The target is the YmaF-like protein of Fonticella tunisiensis: MICGHTHYYEGITSCEHGHVHGFAGFTSYAPDTPGHVHYIRGVTTYNNGHVHEYCFYTCPAVPLPGGGHTHLIKGKTAYAAGHIHRMKVYSSDEIM

The starting binder is a nanobody (VHH): DVQLVESGGGLVQPGGSLRLSCAASESLSSIRLLAWYRQGPGEQRELVAVIAKTGITDYADSVKGRFTISRDNAKNMVYLLMSNLRPEDTAVYYCNRRRRDPWGQGTQVTVSS

The predicted pose of the binder on its target:
Amino acid sequence: MICGHTHYYEGITSCEHGHVHGFAGFTSYAPDTPGHVHYIRGVTTYNNGHVHEYCFYTCPAVPLPGGGHTHLIKGKTAYAAGHIHRMKVYSSDEIM
Amino acid sequence: DVQLVESGGGLVQPGGSLRLSCAASESLSSIRLLAWYRQGPGEQRELVAVIAKTGITDYADSVKGRFTISRDNAKNMVYLLMSNLRPEDTAVYYCNRRRRDPWGQGTQVTVSS
Repeated sequence: MICGHTHYYEGITSCEHGHVHGFAGFTSYAPDTPGHVHYIRGVTTYNNGHVHEYCFYTCPAVPLPGGGHTHLIKGKTAYAAGHIHRMKVYSSDEIM
Repeated sequence: DVQLVESGGGLVQPGGSLRLSCAASESLSSIRLLAWYRQGPGEQRELVAVIAKTGITDYADSVKGRFTISRDNAKNMVYLLMSNLRPEDTAVYYCNRRRRDPWGQGTQVTVSS
């Protein structure tokens, strides 16, 4: 049995060296405790001959109007092909 | 109002397979997330599998490797292919967009020798 909840996220990276990458996934599962975070781990879409891996924690939960919560996902991809990209999106509300 | 109708349940022996169907009253392209849940006797409803509009999926650990969620936008259907079924998979299975939405009737899956 999975304890806790997850969130869906998707987005486009910052433009670096003339290109971007897409990303999408589900966060780790976490209990809905005050100040909780999730981690994300994945690989961007292939573009410009390469991909970037990423692995980092979300910001803490932010309440949504009407109930539930979201998380800001803000971080950097791993270094690949001589550079990194930045990621900045809000997740879906909780999936449990 | 999106209506979701579950079907495909039944009685199977352990190790067997079933494919559940979730028919949507609206285009799947307008539905960001759709999930299968299940509720066994005397248990709380639990998430089984989820699929995003993008095709990205996630699964409960208890079913990972045995169940596959998929979507067919042309038919407005989401499926749950269940393989290597075990008695503990016995439950009423529901599909829903979000846990807060109204639940349908579900479809009963019974795994018994």

The site combines strands carrying target Tyr8, Glu10, Ala24 and Phe26 with loop residues that include target Asp93, Glu94, Ile95 and Met96. It thus offers both nonpolar surface and negative charge. The nanobody lays CDR2 against the strands and CDR3 against the acidic tail, while CDR1 reaches both. Numbering is sequential along each chain and follows no antibody scheme.

All structures and binding effects here are computed estimates, plausible but not measured. Each step alters the best design so far, called the reference, and is compared with it.

The first substitution, V50G, scores below the starting design. Binder Val50 in CDR2 rests against target Phe26, and glycine leaves no side chain to meet the ring. Lost nonpolar packing is a likely cause, but the variant cannot be placed reliably on the target, so its contacts are unknown.

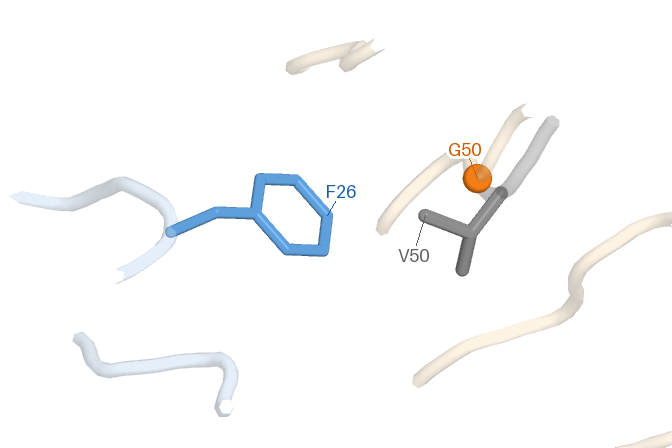
V50G beside target Phe26, with the old side chain in gray, the new in orange and target residues in blue. These views use one predicted model apiece and draw its polar contacts as dashes; the text counts only contacts that most of the models share.

With A52L, computed binding goes down. The methyl group of binder Ala52 lies against target Tyr8, whereas the leucine variant has no dependable binding geometry. The space beside the ring may be too tight for a larger side chain.

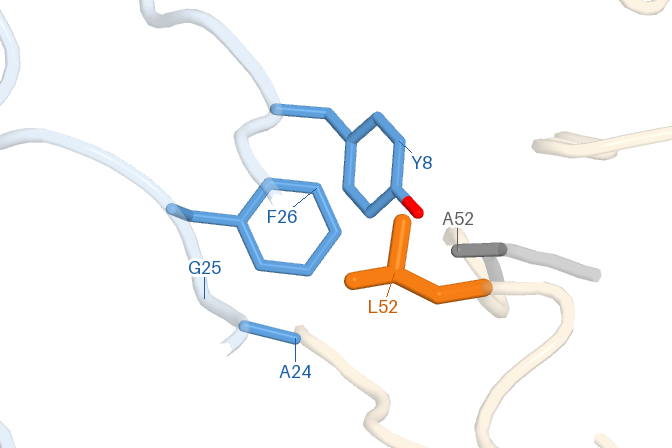
A52L with target Tyr8, Ala24, Gly25 and Phe26.

T57P+R100F is predicted to destabilize the complex. Binder Thr57 only grazes target Phe26, while binder Arg100 forms salt bridges with target Asp93 and Glu94. Proline could distort the backbone, and phenylalanine cannot pair with an acid. The variant's position is uncertain, and the two effects cannot be separated.

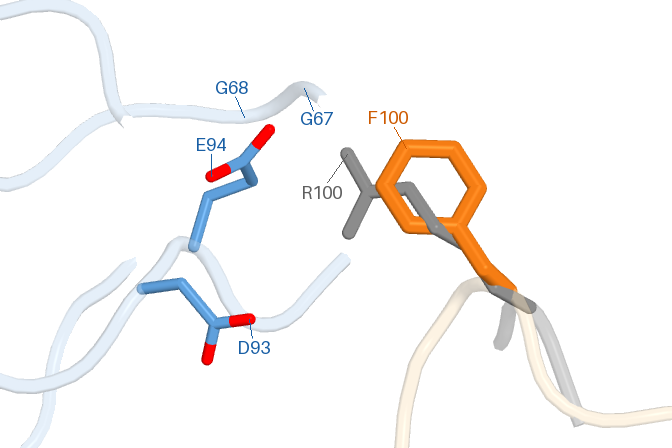
R100F with target Gly67, Gly68, Asp93 and Glu94.

D58L scores far above the starting design and becomes the reference. Binder Asp58 lies against target Phe26 and hydrogen-bonds to target Tyr29; leucine gives up the bond but keeps the ring contact. Nearby, binder Ile56 gains target Tyr8, and binder Leu33 leaves target Phe26. Removing water from a carboxylate is costly, so a hydrocarbon side chain probably suits this aromatic surface better.

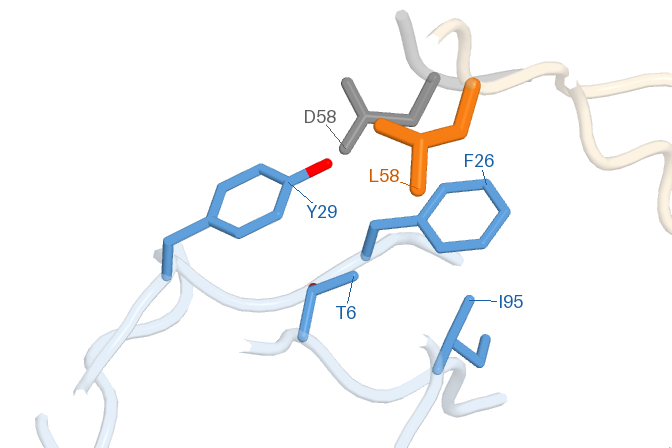
D58L with target Thr6, Phe26, Tyr29 and Ile95.

The modelled interaction gets stronger with L34I+K53R, and both substitutions are carried forward. Binder position 34 makes no lasting target contact in either form. Binder Arg53 keeps the salt bridge that lysine makes with target Glu10, while binder Arg32 loses its own bridge to that acid. Arginine's broad guanidinium group may fit the carboxylate better, although this step alone cannot assign the gain.

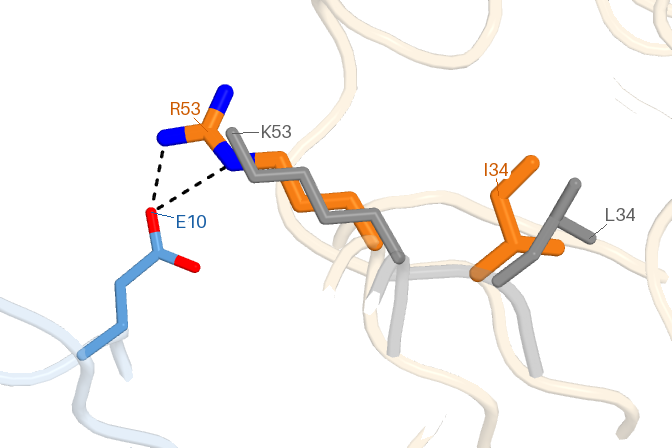
L34I+K53R with target Glu10.

L33I is superior by the score and joins the reference. Both isomers at this CDR1 position touch target Tyr8 and Ile95. Elsewhere, binder Arg32 now lies against target Glu10, and binder Arg100 exchanges target Gly67 and Gly68 for a hydrogen bond to the target Pro65 backbone and a salt bridge with target Asp93. Branching closer to the backbone may subtly adjust how the nanobody sits.

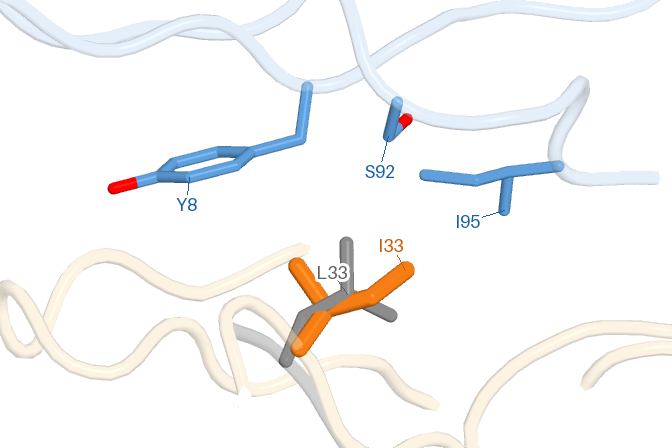
L33I with target Tyr8, Ser92 and Ile95.

R32G+T54Y sends computed binding sharply down. Binder Arg32 lies along target Tyr8, Glu10 and Ser92 and hydrogen-bonds to the backbone of target Tyr90 and Ser91. Binder Thr54 hydrogen-bonds to target Tyr8 and touches target Ala24. Their replacements hardly reach the target, so either loss, or both, could account for the drop.

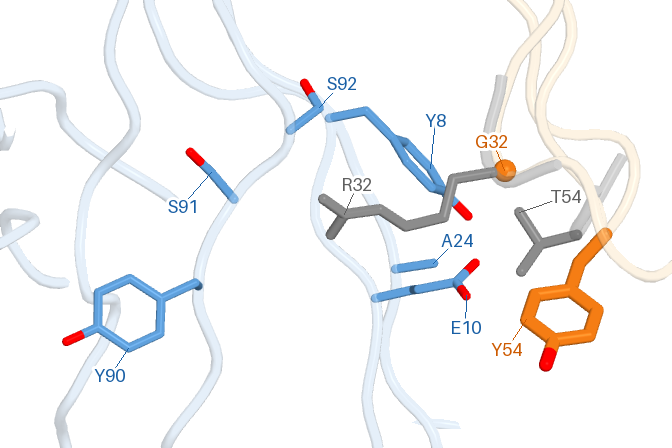
R32G+T54Y with target Tyr8, Glu10, Ala24, Tyr90, Ser91 and Ser92.

L28I+L58A scores far below the reference. Binder position 28 has no stable contact with the target before or after. Binder Ala58 still meets target Phe26, but offers much less nonpolar surface than leucine, and binder Arg32 loses its bond to the target Tyr90 backbone. The smaller side chain is a plausible cause, though an indirect effect of L28I is not excluded.

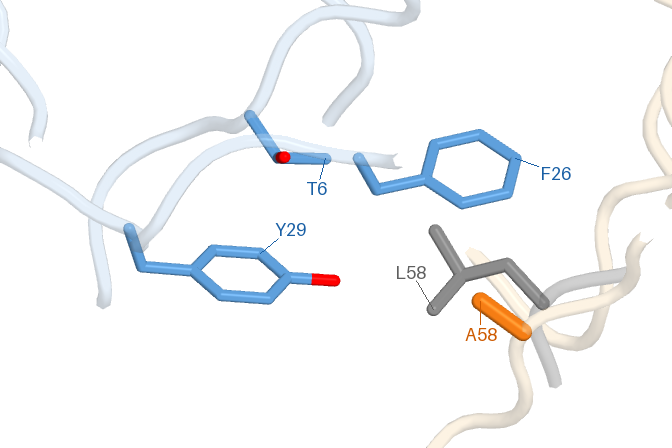
L58A with target Thr6, Phe26 and Tyr29.

Under R53N+R99L, the modelled interaction gets weaker. Binder position 53 trades its salt bridge with target Glu10 for a hydrogen bond to target Tyr8. Binder Leu99 touches target Glu94 and Met96 but cannot keep arginine's salt bridge to the former. The pair removes positive charge facing an acidic surface, and the share of each substitution is unresolved.

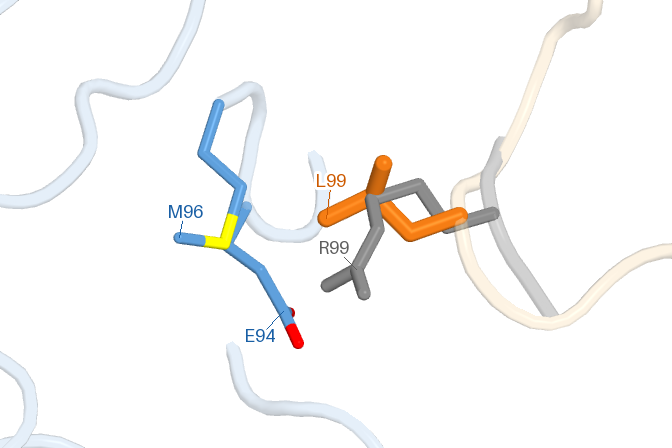
R99L with target Glu94 and Met96.

The reversion R53K is far inferior by the score. Lysine still pairs with target Glu10, but binder Arg32 loses contact with that residue, and binder Arg100 loses its bond to target Pro65. These modest changes do not fully explain so large a drop. The result does suggest that arginine contributes to the earlier gain from L34I+K53R, and that charge alone is insufficient.

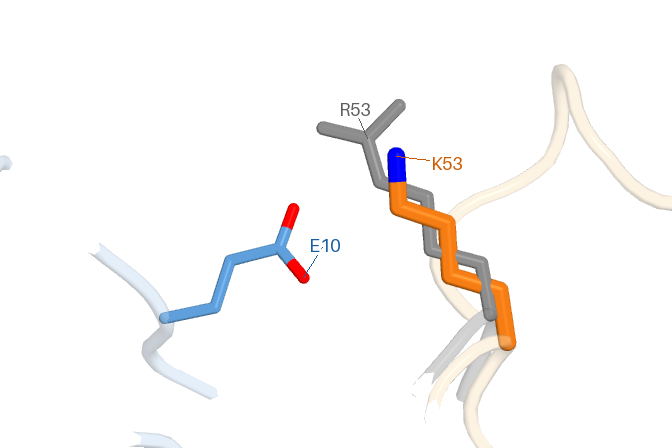
R53K beside target Glu10.

T54F is predicted to destabilize the complex. Phenylalanine reaches target Glu10, but gives up threonine's hydrogen bond to target Tyr8 and its contact with target Ala24. A small hydroxyl-bearing side chain seems to suit this position better than a ring, which is consistent with the step that includes T54Y.

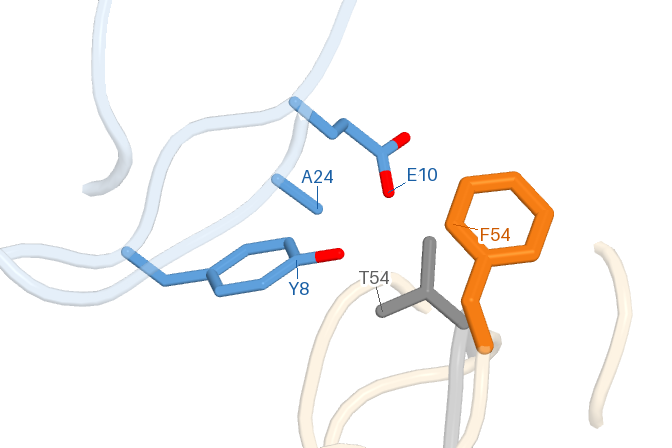
T54F with target Tyr8, Glu10 and Ala24.

Computed binding goes down with R98A. Binder Arg98 in CDR3 leans on target Asp93, while alanine makes no persistent contact, and the bond from binder Arg100 to target Pro65 also disappears. Even without a salt bridge, a long positive side chain probably helps beside the acidic tail.

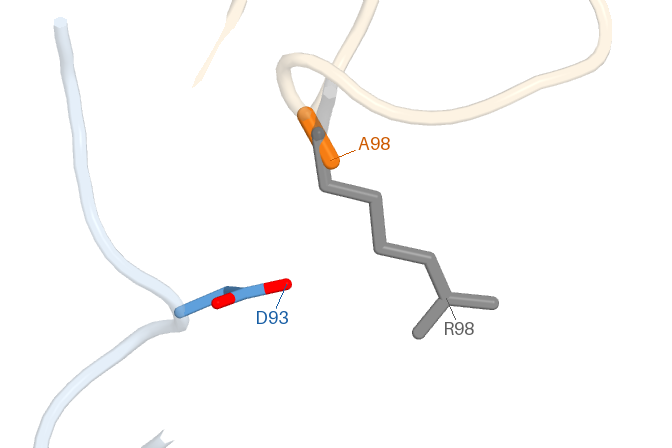
R98A beside target Asp93.

L58S makes the modelled interaction much weaker. Serine remains in contact with target Phe26, but it is small and polar, and binder Arg100 shifts its salt bridge from target Asp93 to Glu94. Taken with aspartate and alanine at binder position 58, this suggests that touching the ring is not enough: it needs substantial nonpolar cover.

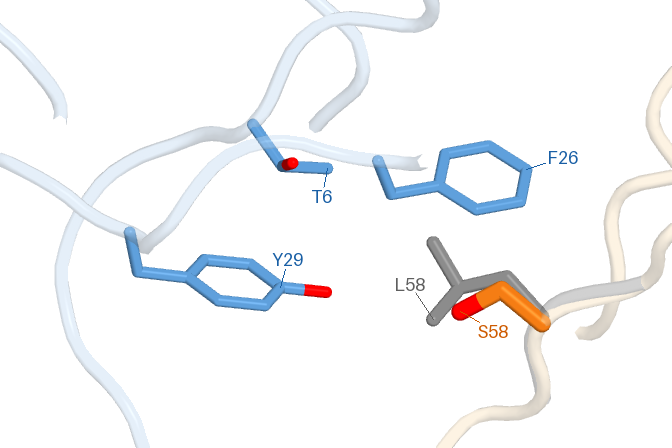
L58S with target Thr6, Phe26 and Tyr29.

R53S scores below the reference. Serine only brushes target Tyr8 and Glu10, and the salt bridge is gone. Losing arginine's reach and pairing geometry is a reasonable explanation, although the contacts do not show why serine costs less than lysine, which keeps the bridge.

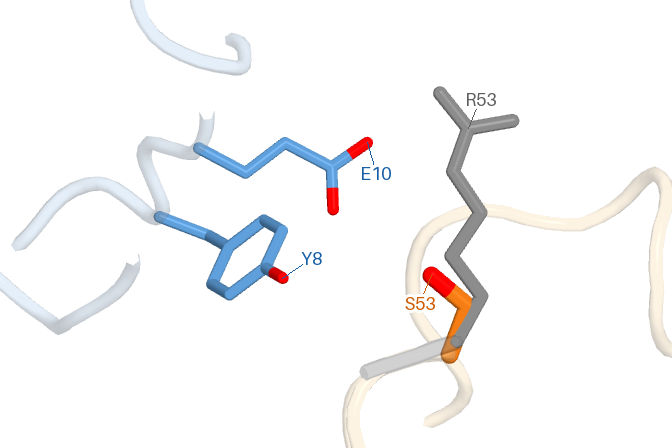
R53S with target Tyr8 and Glu10.

I33T+L58S is predicted to destabilize the complex greatly. Binder Thr33 retains target Tyr8 but loses target Ile95. Binder Ser58 touches target Phe26 and hydrogen-bonds to target Tyr29, as the original aspartate does. Because L58S alone already carries a large penalty, this step says little about the cost of I33T.

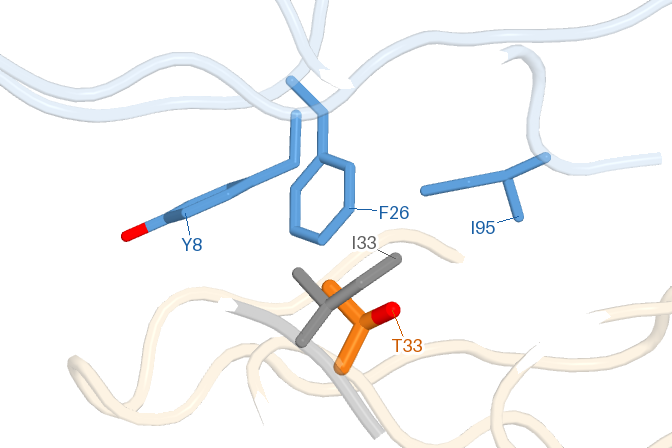
I33T with target Tyr8, Phe26 and Ile95.

R32Q+R98Y is inferior by the score. Binder Gln32 keeps only target Tyr8, losing among other contacts the backbone hydrogen bonds to target Tyr90 and Ser91. Binder Tyr98 extends from target Asp93 onto Ser92 and Ile95. The wider packing apparently fails to make up for the lost bonds and positive charges, though neither substitution is tested alone.

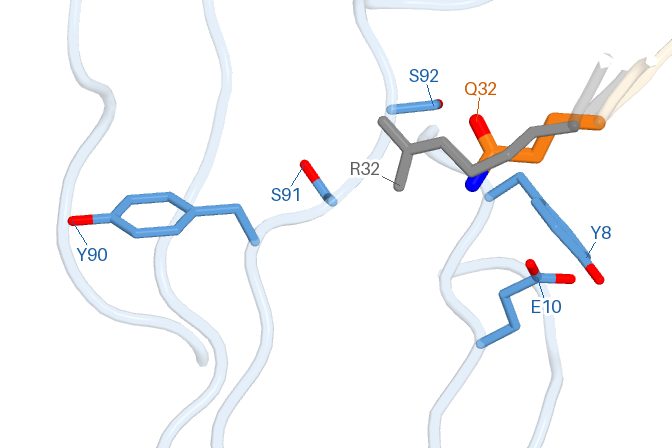
R32Q with target Tyr8, Glu10, Tyr90, Ser91 and Ser92.

With R53F+R100L, computed binding falls. Binder Phe53 lies against target Tyr8 and Glu10 in place of the salt bridge. Binder Leu100 meets target Gly67, giving up arginine's links to target Pro65 and Asp93. At both positions nonpolar contact replaces charge pairing, which seems a poor exchange taken together.

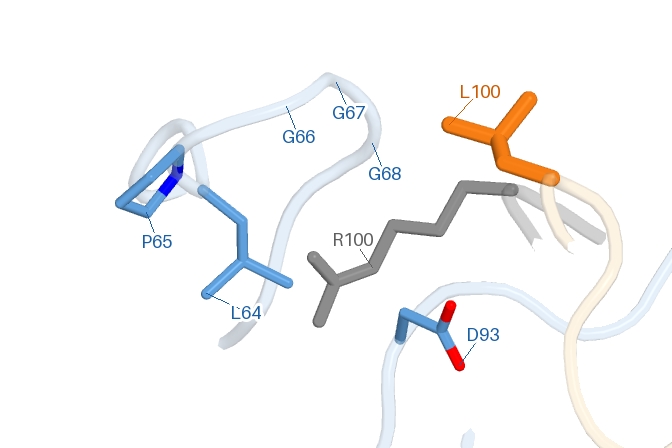
R100L with target Leu64 through Gly68 and Asp93.

R53E scores far below the reference. Where arginine forms a salt bridge with target Glu10, glutamate puts one negative charge close to another. Binder Arg32 picks up a bridge to the same acid, but this apparently cannot offset the repulsion and the loss of arginine.

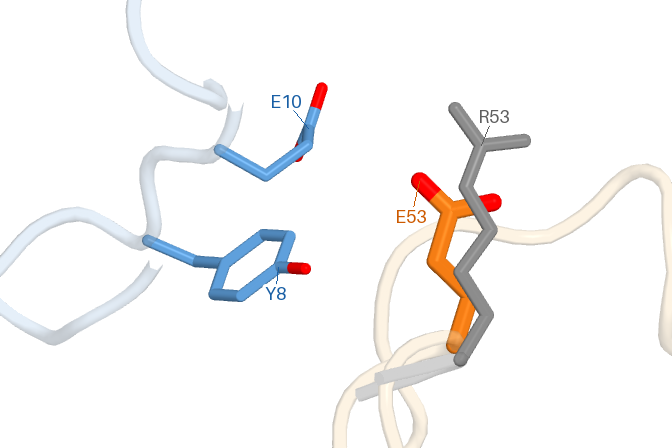
R53E with target Tyr8 and Glu10.

The modelled interaction becomes much weaker with A52E. A longer, charged side chain replaces the methyl group against target Tyr8, and no trustworthy arrangement of the complex emerges. Since nonpolar leucine is also disfavored here, limited room is the simplest inference, perhaps compounded by burying a charge.

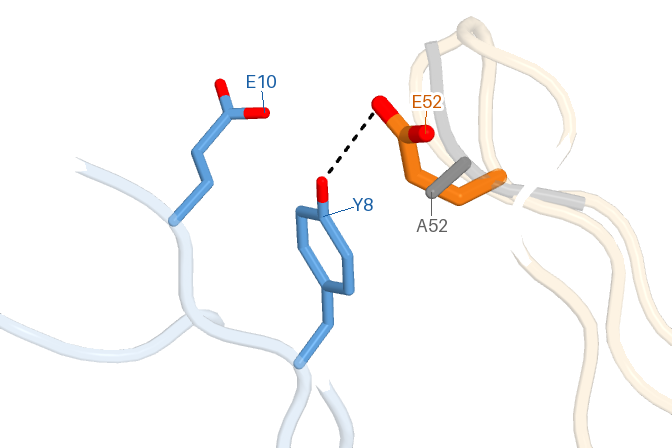
A52E with target Tyr8 and Glu10.

The best design overall carries L33I+L34I+K53R+D58L, scores far above the start and has a confidently predicted interface. Its sequence is: DVQLVESGGGLVQPGGSLRLSCAASESLSSIRIIAWYRQGPGEQRELVAVIARTGITLYADSVKGRFTISRDNAKNMVYLLMSNLRPEDTAVYYCNRRRRDPWGQGTQVTVSS

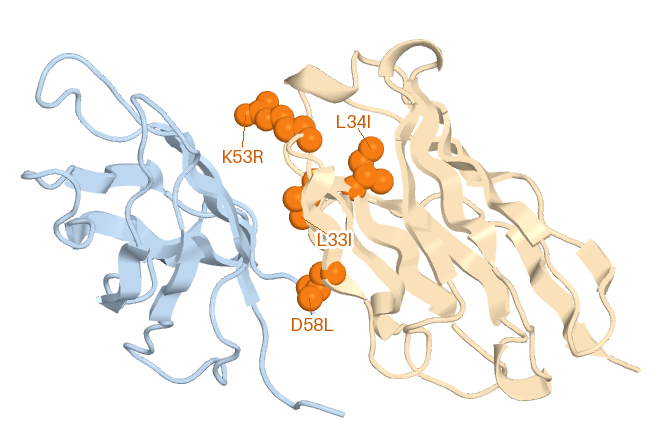
The final complex, with the target in pale blue, the binder in pale orange and the side chains of L33I+L34I+K53R+D58L as orange spheres.

Against this target, the predictions favor a closely fitted nonpolar center over target Tyr8, Phe26 and Ile95. Binder position 58 needs a sizeable aliphatic side chain such as leucine, which covers target Phe26 together with binder Val50 and Ile56. Binder Ile33 spans target Tyr8 and Ile95, and framework Leu47 also meets the latter. Beside target Tyr8, the preference is for a small alanine at binder position 52 and a hydrogen-bonding threonine at 54.

Around that center, the predictions favor arginines. Binder Arg53 pairs with target Glu10, where even lysine is a poor substitute, and binder Arg98 rests on target Asp93. Binder Arg32 holds the backbone of target Tyr90 and Ser91, while binder Arg99 and Arg100 pair with target Glu94 and Asp93, although the evidence for these three arginines comes only from combined substitutions. The binder changes to avoid, on these predictions, are small or polar residues at 58, glycine at 50, bulk at 52, an aromatic ring at 54, negative charge at 53, and removal of the arginines that face the target's acids.